Designing a nanobody against prefoldin subunit alpha

Our target is the alpha subunit of prefoldin, a molecular chaperone, from Methanothermobacter thermautotrophicus. The site lies on helices from the two ends of its chain, where leucines and methionines sit among polar and charged residues.

Here is the target sequence: MEDQQRLEEIVNQLNIYQSQVELIQQQMEAVRATISELEILEKTLSDIQGKDGSETLVPVGAGSFIKAELKDTSEVIMSVGAGVAIKKNFEDAMESIKSQKNELESTLQKMGENLRKITDIMMKLSPQAEELLKKVRGSGE

And here is the starting nanobody: QLQLVESGGGLVQAGGSMRLSCAASRNIVPATMGWHRQAPGKQRELVAKIKYDKTDYADSVKGRFTISRDNTKNTVYLQMNSLKVEDTAVYYCAARKMLSEDDYWGQGTQVTVSS

Backbone model:
């Protein structure tokens, strides 16, 4: 009776922690994806520097392209959140990207610390649940 | 539903090293995680397992292979060093949830060790 109730309590706690861990892991993956997108932007901006008038391919759908020329590679229009975009020169754009990446890395670090705290609790509770299950099953006929 | 995806296999020369990864779709902390392998014409055998902070290895790989996990990436690893031709097999990631008799398996990754 007491062992069965405690087992149910620990299993319920573990289920809640399981859901929290999975949510944090999903959020961390989204942050990693954003960092990856910023790295692609950095490479693209670096690759197009000094290439005004260079030919490029513009996608027009269904895997088809048209040819265009780069008009002005000295500036880029960047999103800064909340549906707002601003014009930045190359140097300011690269600094902004670096700053955003640093903030996202710090966020990942904090999420990882929170995840570690929850997983440490789960590692303490899981053996207790196993021992209680053995007692409950061993007490039966 | 728990899903396991292995990666990192391939061709390696004898004496070389390789690291296998197993990405899990759900939190693996409460599960027993393991690596098994199946060589051509042989039965699948346990290579390594990890439960909480305890590891266990088959005699044939002790000292050469290391199982580990990264809970922030929900991933289990098998570091394989000093590889031998006898290590050639399909390697499977396996999981058994706490308080369950059910095993979950990945699709496997081929490891080939050439002399």

Nothing here has been measured in the lab: the structures and all effects on binding are a model's predictions. Residues are numbered sequentially along each chain, with no antibody scheme. Each variant is compared with the parent sequence, meaning the best design so far. At the outset, the model cannot place the nanobody reliably on the target.

We begin in CDR1 with V29S, which scores level with the parent sequence and is not kept. A branched, nonpolar side chain gives way to a small hydroxyl-bearing one, but neither version settles on the target, so we have no contacts to compare.

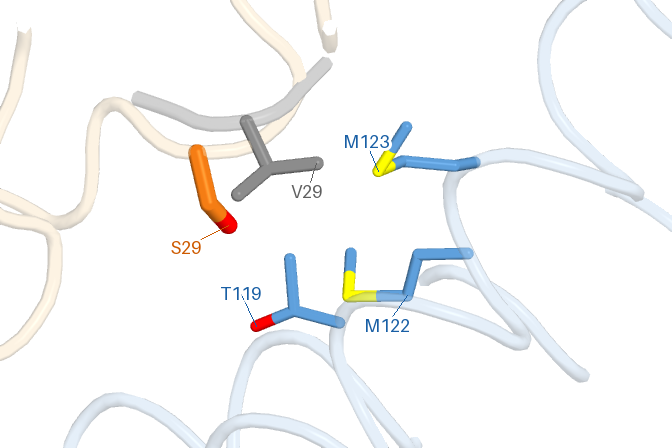
V29S with target residues T119, M122 and M123, showing the old side chain in gray, the new one in orange and the target's residues in blue. These views use one predicted model apiece and draw its polar contacts as dashes; the discussion ignores those that don't recur across predictions.

R26H, in the same loop, is predicted to diminish binding slightly. Histidine is shorter than arginine and mostly uncharged, though without a dependable structure we cannot say whether that matters. Arginine stays.

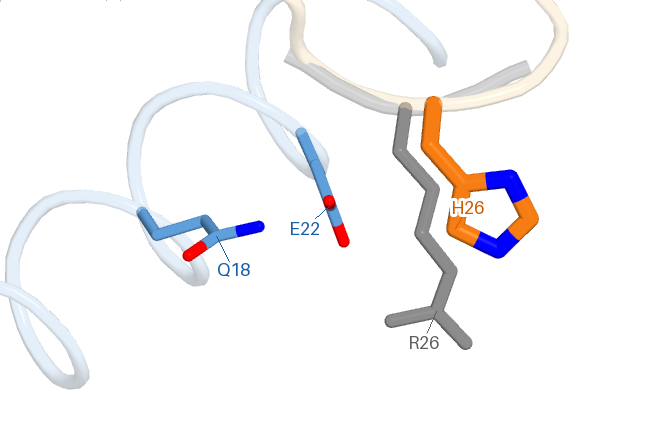
R26H with target residues Q18 and E22.

Over in CDR3, M98Y leaves predicted binding about the same. Exchanging a flexible chain for an aromatic ring does not resolve where the nanobody sits, and the parent sequence keeps its methionine.

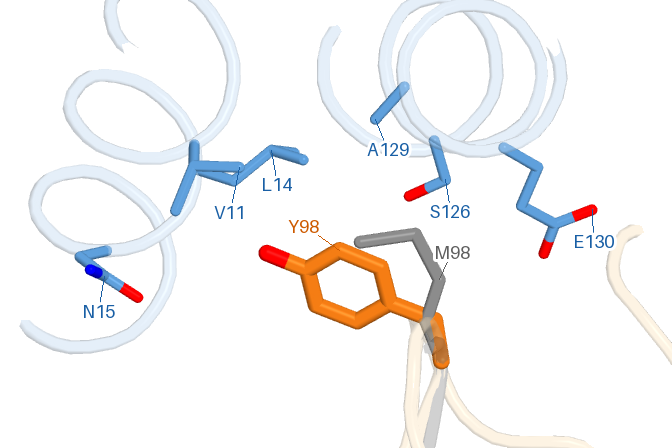
M98Y with target residues including L14, S126, A129 and E130.

Back in CDR1, R26K scores on a par with the parent sequence. Lysine preserves the positive charge, the placement remains uncertain, and the replacement is set aside.

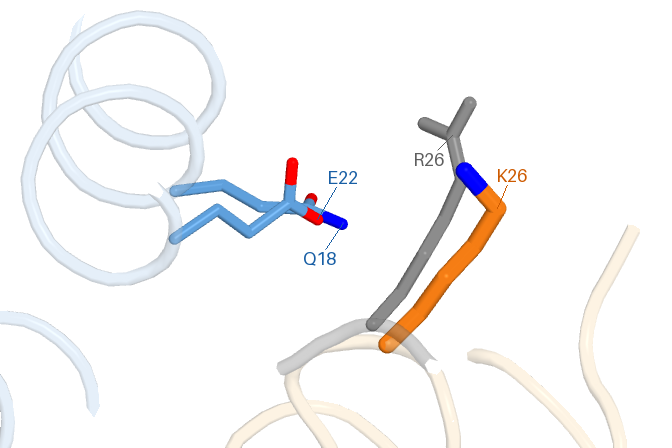
R26K with target residues Q18 and E22.

P30I, also in CDR1, is predicted to boost binding greatly. We now have a credible complex, with the isoleucine resting against the target's L14, M122 and S126. Its branched hydrocarbon plausibly suits the leucine and methionine there, and removing proline may also free the loop's backbone. This variant becomes the parent sequence.

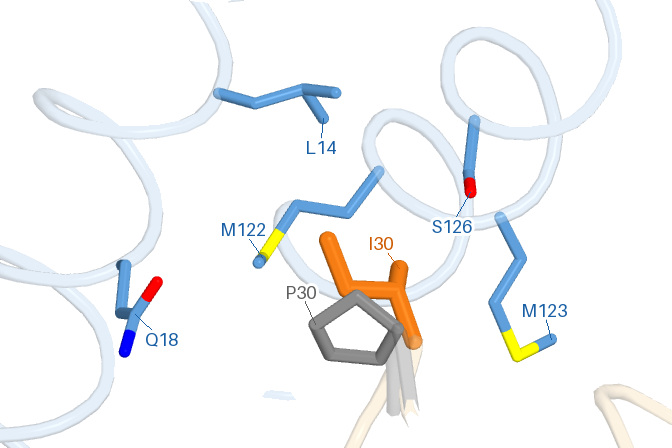
P30I with target residues including L14, M122 and S126.

Next door, V29M scores far below the new parent sequence. The valine nestles against the target's T119, M122 and M123, whereas with methionine the model loses its reliable placement altogether. Both side chains are nonpolar, so the likely problem is length or shape. Valine remains.

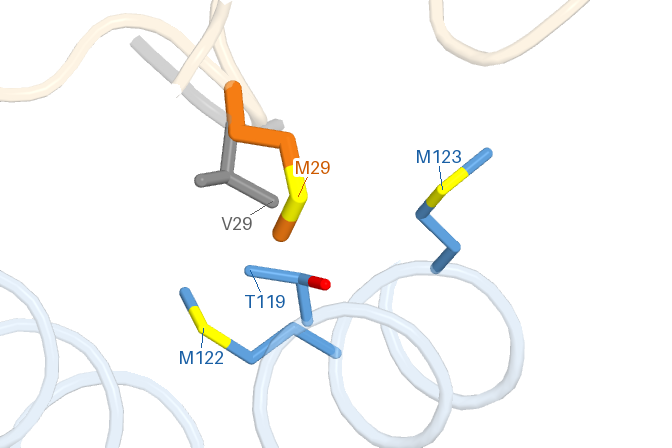
V29M with target residues T119, M122 and M123.

In CDR3, M98F is predicted to improve binding. Methionine touches the target's L14 and S126; phenylalanine keeps both and reaches A129 and E130, perhaps covering the helix surface more fully. Elsewhere, the binder's T72 gains a backbone hydrogen bond to target R32, while the binder's Y52 loses its hydrogen bond to target S126 and its L99 leaves target A129 and L133. We carry F98 forward with I30.

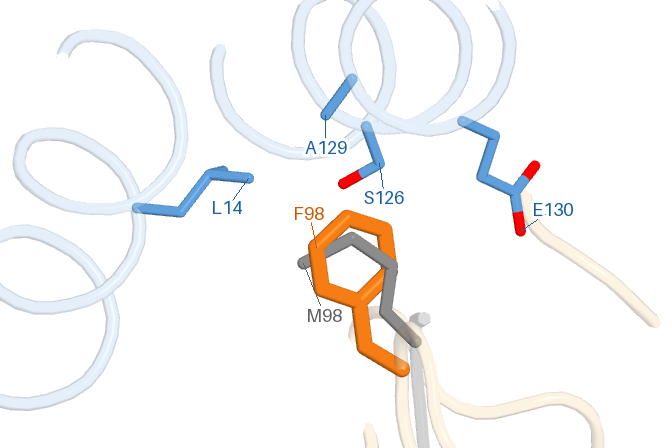
M98F with target residues L14, S126, A129 and E130.

The neighboring replacement, L99F, is predicted to impair binding. Leucine lies against target E130, while phenylalanine instead meets the target's L7, V11, A129 and L133, and the binder's Y52 recovers its hydrogen bond to target S126. A ring among nonpolar residues looks attractive, so these contacts do not explain the result. Leucine is retained.

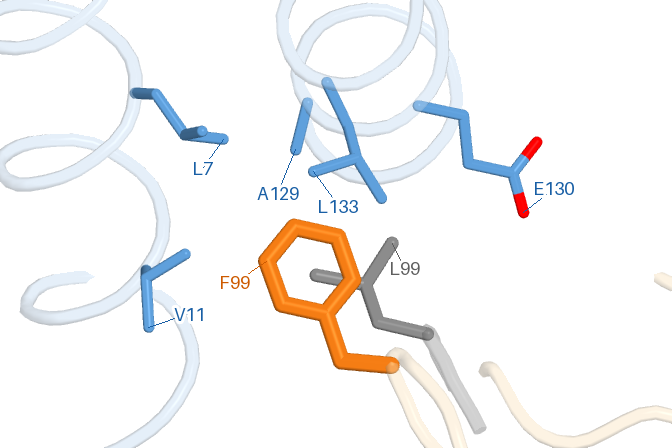
L99F with target residues L7, V11, A129, E130 and L133.

I30P restores the original CDR1 residue and scores below the parent sequence. Where isoleucine presses against the target's M122 and S126, proline only grazes them. The binder's V29 also loses target M122 and its T72 loses target L115, although its L99 regains target L133. Proline seems to loosen the fit beyond its own position, and we keep isoleucine.

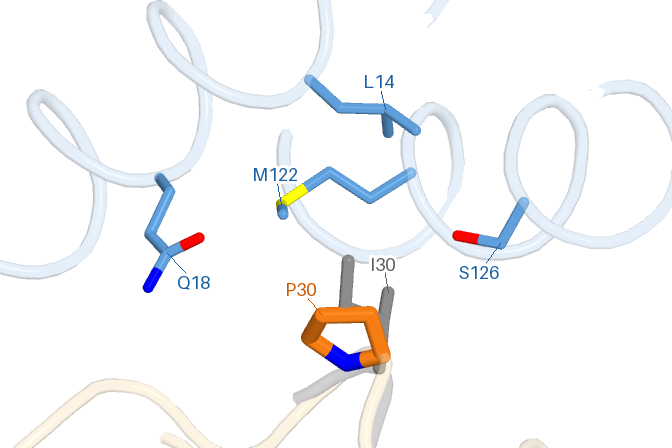
I30P with target residues L14, Q18, M122 and S126.

In CDR2, Y52H probably scores below the parent sequence, though the call is uncertain. Tyrosine lies over the target's S126 and P127 and hydrogen bonds to E130. Histidine touches the target's M123 and P127 and bonds to S126 instead, while the binder's D53 picks up target M123. The shorter side chain may be unable to reach the glutamate. Tyrosine stays.

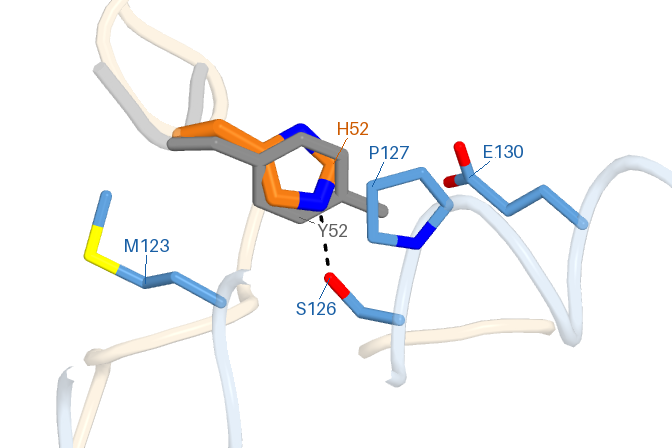
Y52H with target residues M123, S126, P127 and E130.

Returning to CDR3, F98N makes little difference to predicted binding. The ring's contacts with the target's L14, S126, A129 and E130 give way to a hydrogen bond to S126. The binder's Y52 also bonds to that serine, and its L99 moves back onto target A129 and L133. These gains may offset the lost packing, suggesting that a ring is not essential here. With no clear advantage to asparagine, F98 remains.

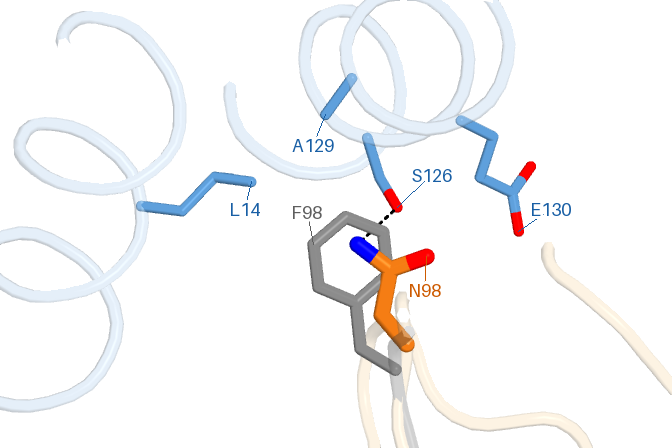
F98N with target residues L14, S126, A129 and E130.

N27V, in CDR1, scores slightly above the parent sequence. Valine keeps asparagine's contacts with the target's V21 and E22 and adds Q18, although the backbone hydrogen bond between binder T72 and target R32 disappears. A small nonpolar group may better match the target's valine and the carbon stems of its polar neighbors. V27 joins I30 and F98 in the parent sequence.

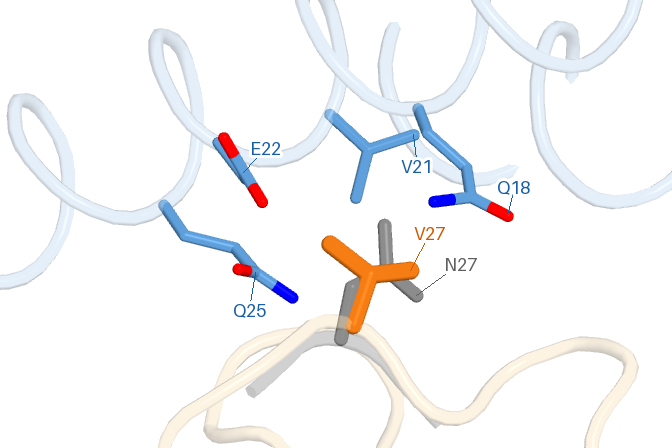
N27V with target residues Q18, V21, E22 and Q25.

On this background, I30P comes up again and is predicted to diminish binding sharply. Isoleucine sits against the target's L14, M122 and S126; with proline, no trustworthy arrangement remains. The direction matches the earlier reversal, but the larger penalty suggests that a replacement's cost depends on the rest of the loop. Proline is again discarded.

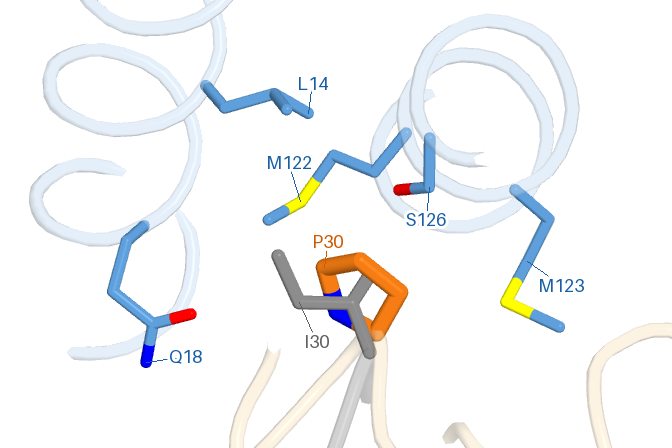
I30P with target residues L14, Q18, M122, M123 and S126.

V29Q, one position earlier, is predicted to impair binding. Valine contacts the target's T119 and M122, and glutamine holds only T119. Like methionine, it is longer and more flexible than valine, which supports the inference that this spot prefers a compact side chain. We keep valine.

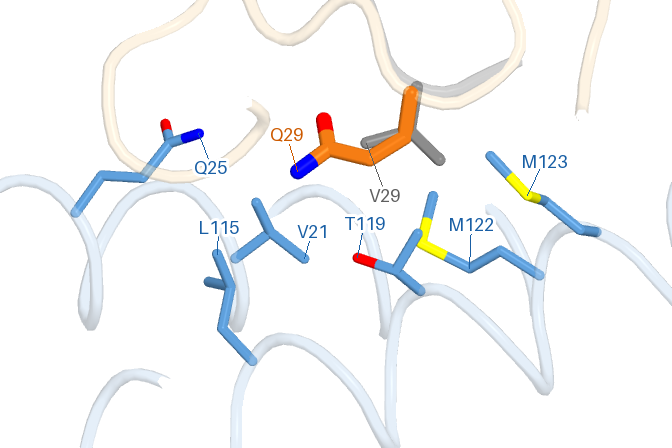
V29Q with target residues including T119, M122 and M123.

Still in CDR1, I30H scores below the parent sequence. Histidine maintains contact with target M122 but gives up L14 and S126. The binder's T72 also loses target L115, and its F98 loses target A129. A flat, polar ring appears to fit this patch less well than a branched hydrocarbon, so isoleucine stays.

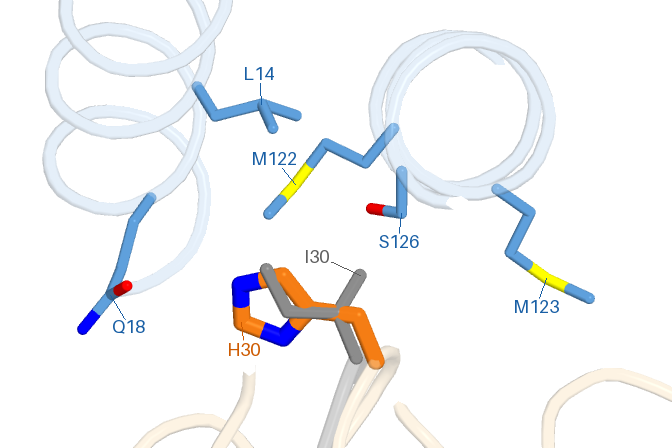
I30H with target residues including L14, M122 and S126.

The best design overall therefore carries N27V, P30I and M98F. It scores far above the starting nanobody, and the model has moderate confidence in its interface.

Here is its sequence: QLQLVESGGGLVQAGGSMRLSCAASRVIVIATMGWHRQAPGKQRELVAKIKYDKTDYADSVKGRFTISRDNTKNTVYLQMNSLKVEDTAVYYCAARKFLSEDDYWGQGTQVTVSS

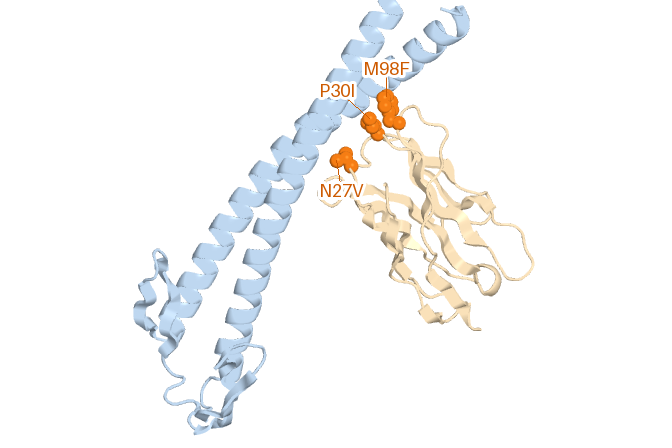
The whole final complex, with the target in pale blue, the binder in pale orange and the side chains that differ from the start as orange spheres.

So what does this target want from a binder? Above all, the predictions favor branched, nonpolar side chains in CDR1: isoleucine at 30 against the target's L14, M122 and S126, valine at 29 against its T119 and M122, and, more modestly, valine at 27 against its Q18, V21 and E22. In CDR3, they favor phenylalanine over methionine at 98, with a hydrogen-bonding asparagine doing about as well as the ring, and leucine at 99.

Polar contacts surround that packing in the modelled complex. Target E130 takes a hydrogen bond from the binder's Y52 and forms a salt bridge with its K51. In the nanobody framework, N71 and N74 hydrogen bond to target Q25, and T72 bonds to target R32 while touching M28 and L115. The binder's K73 also lies against that arginine, despite their like charges. Of these binder positions, only 52 is probed by a variant, so the importance of the others is untested.

The predictions argue against proline or histidine at 30, longer side chains such as methionine or glutamine at 29, phenylalanine at 99 and probably histidine at 52. They favor a close, nonpolar fit around the target's L14 and M122, and do not reward a bigger side chain merely for touching more of the target.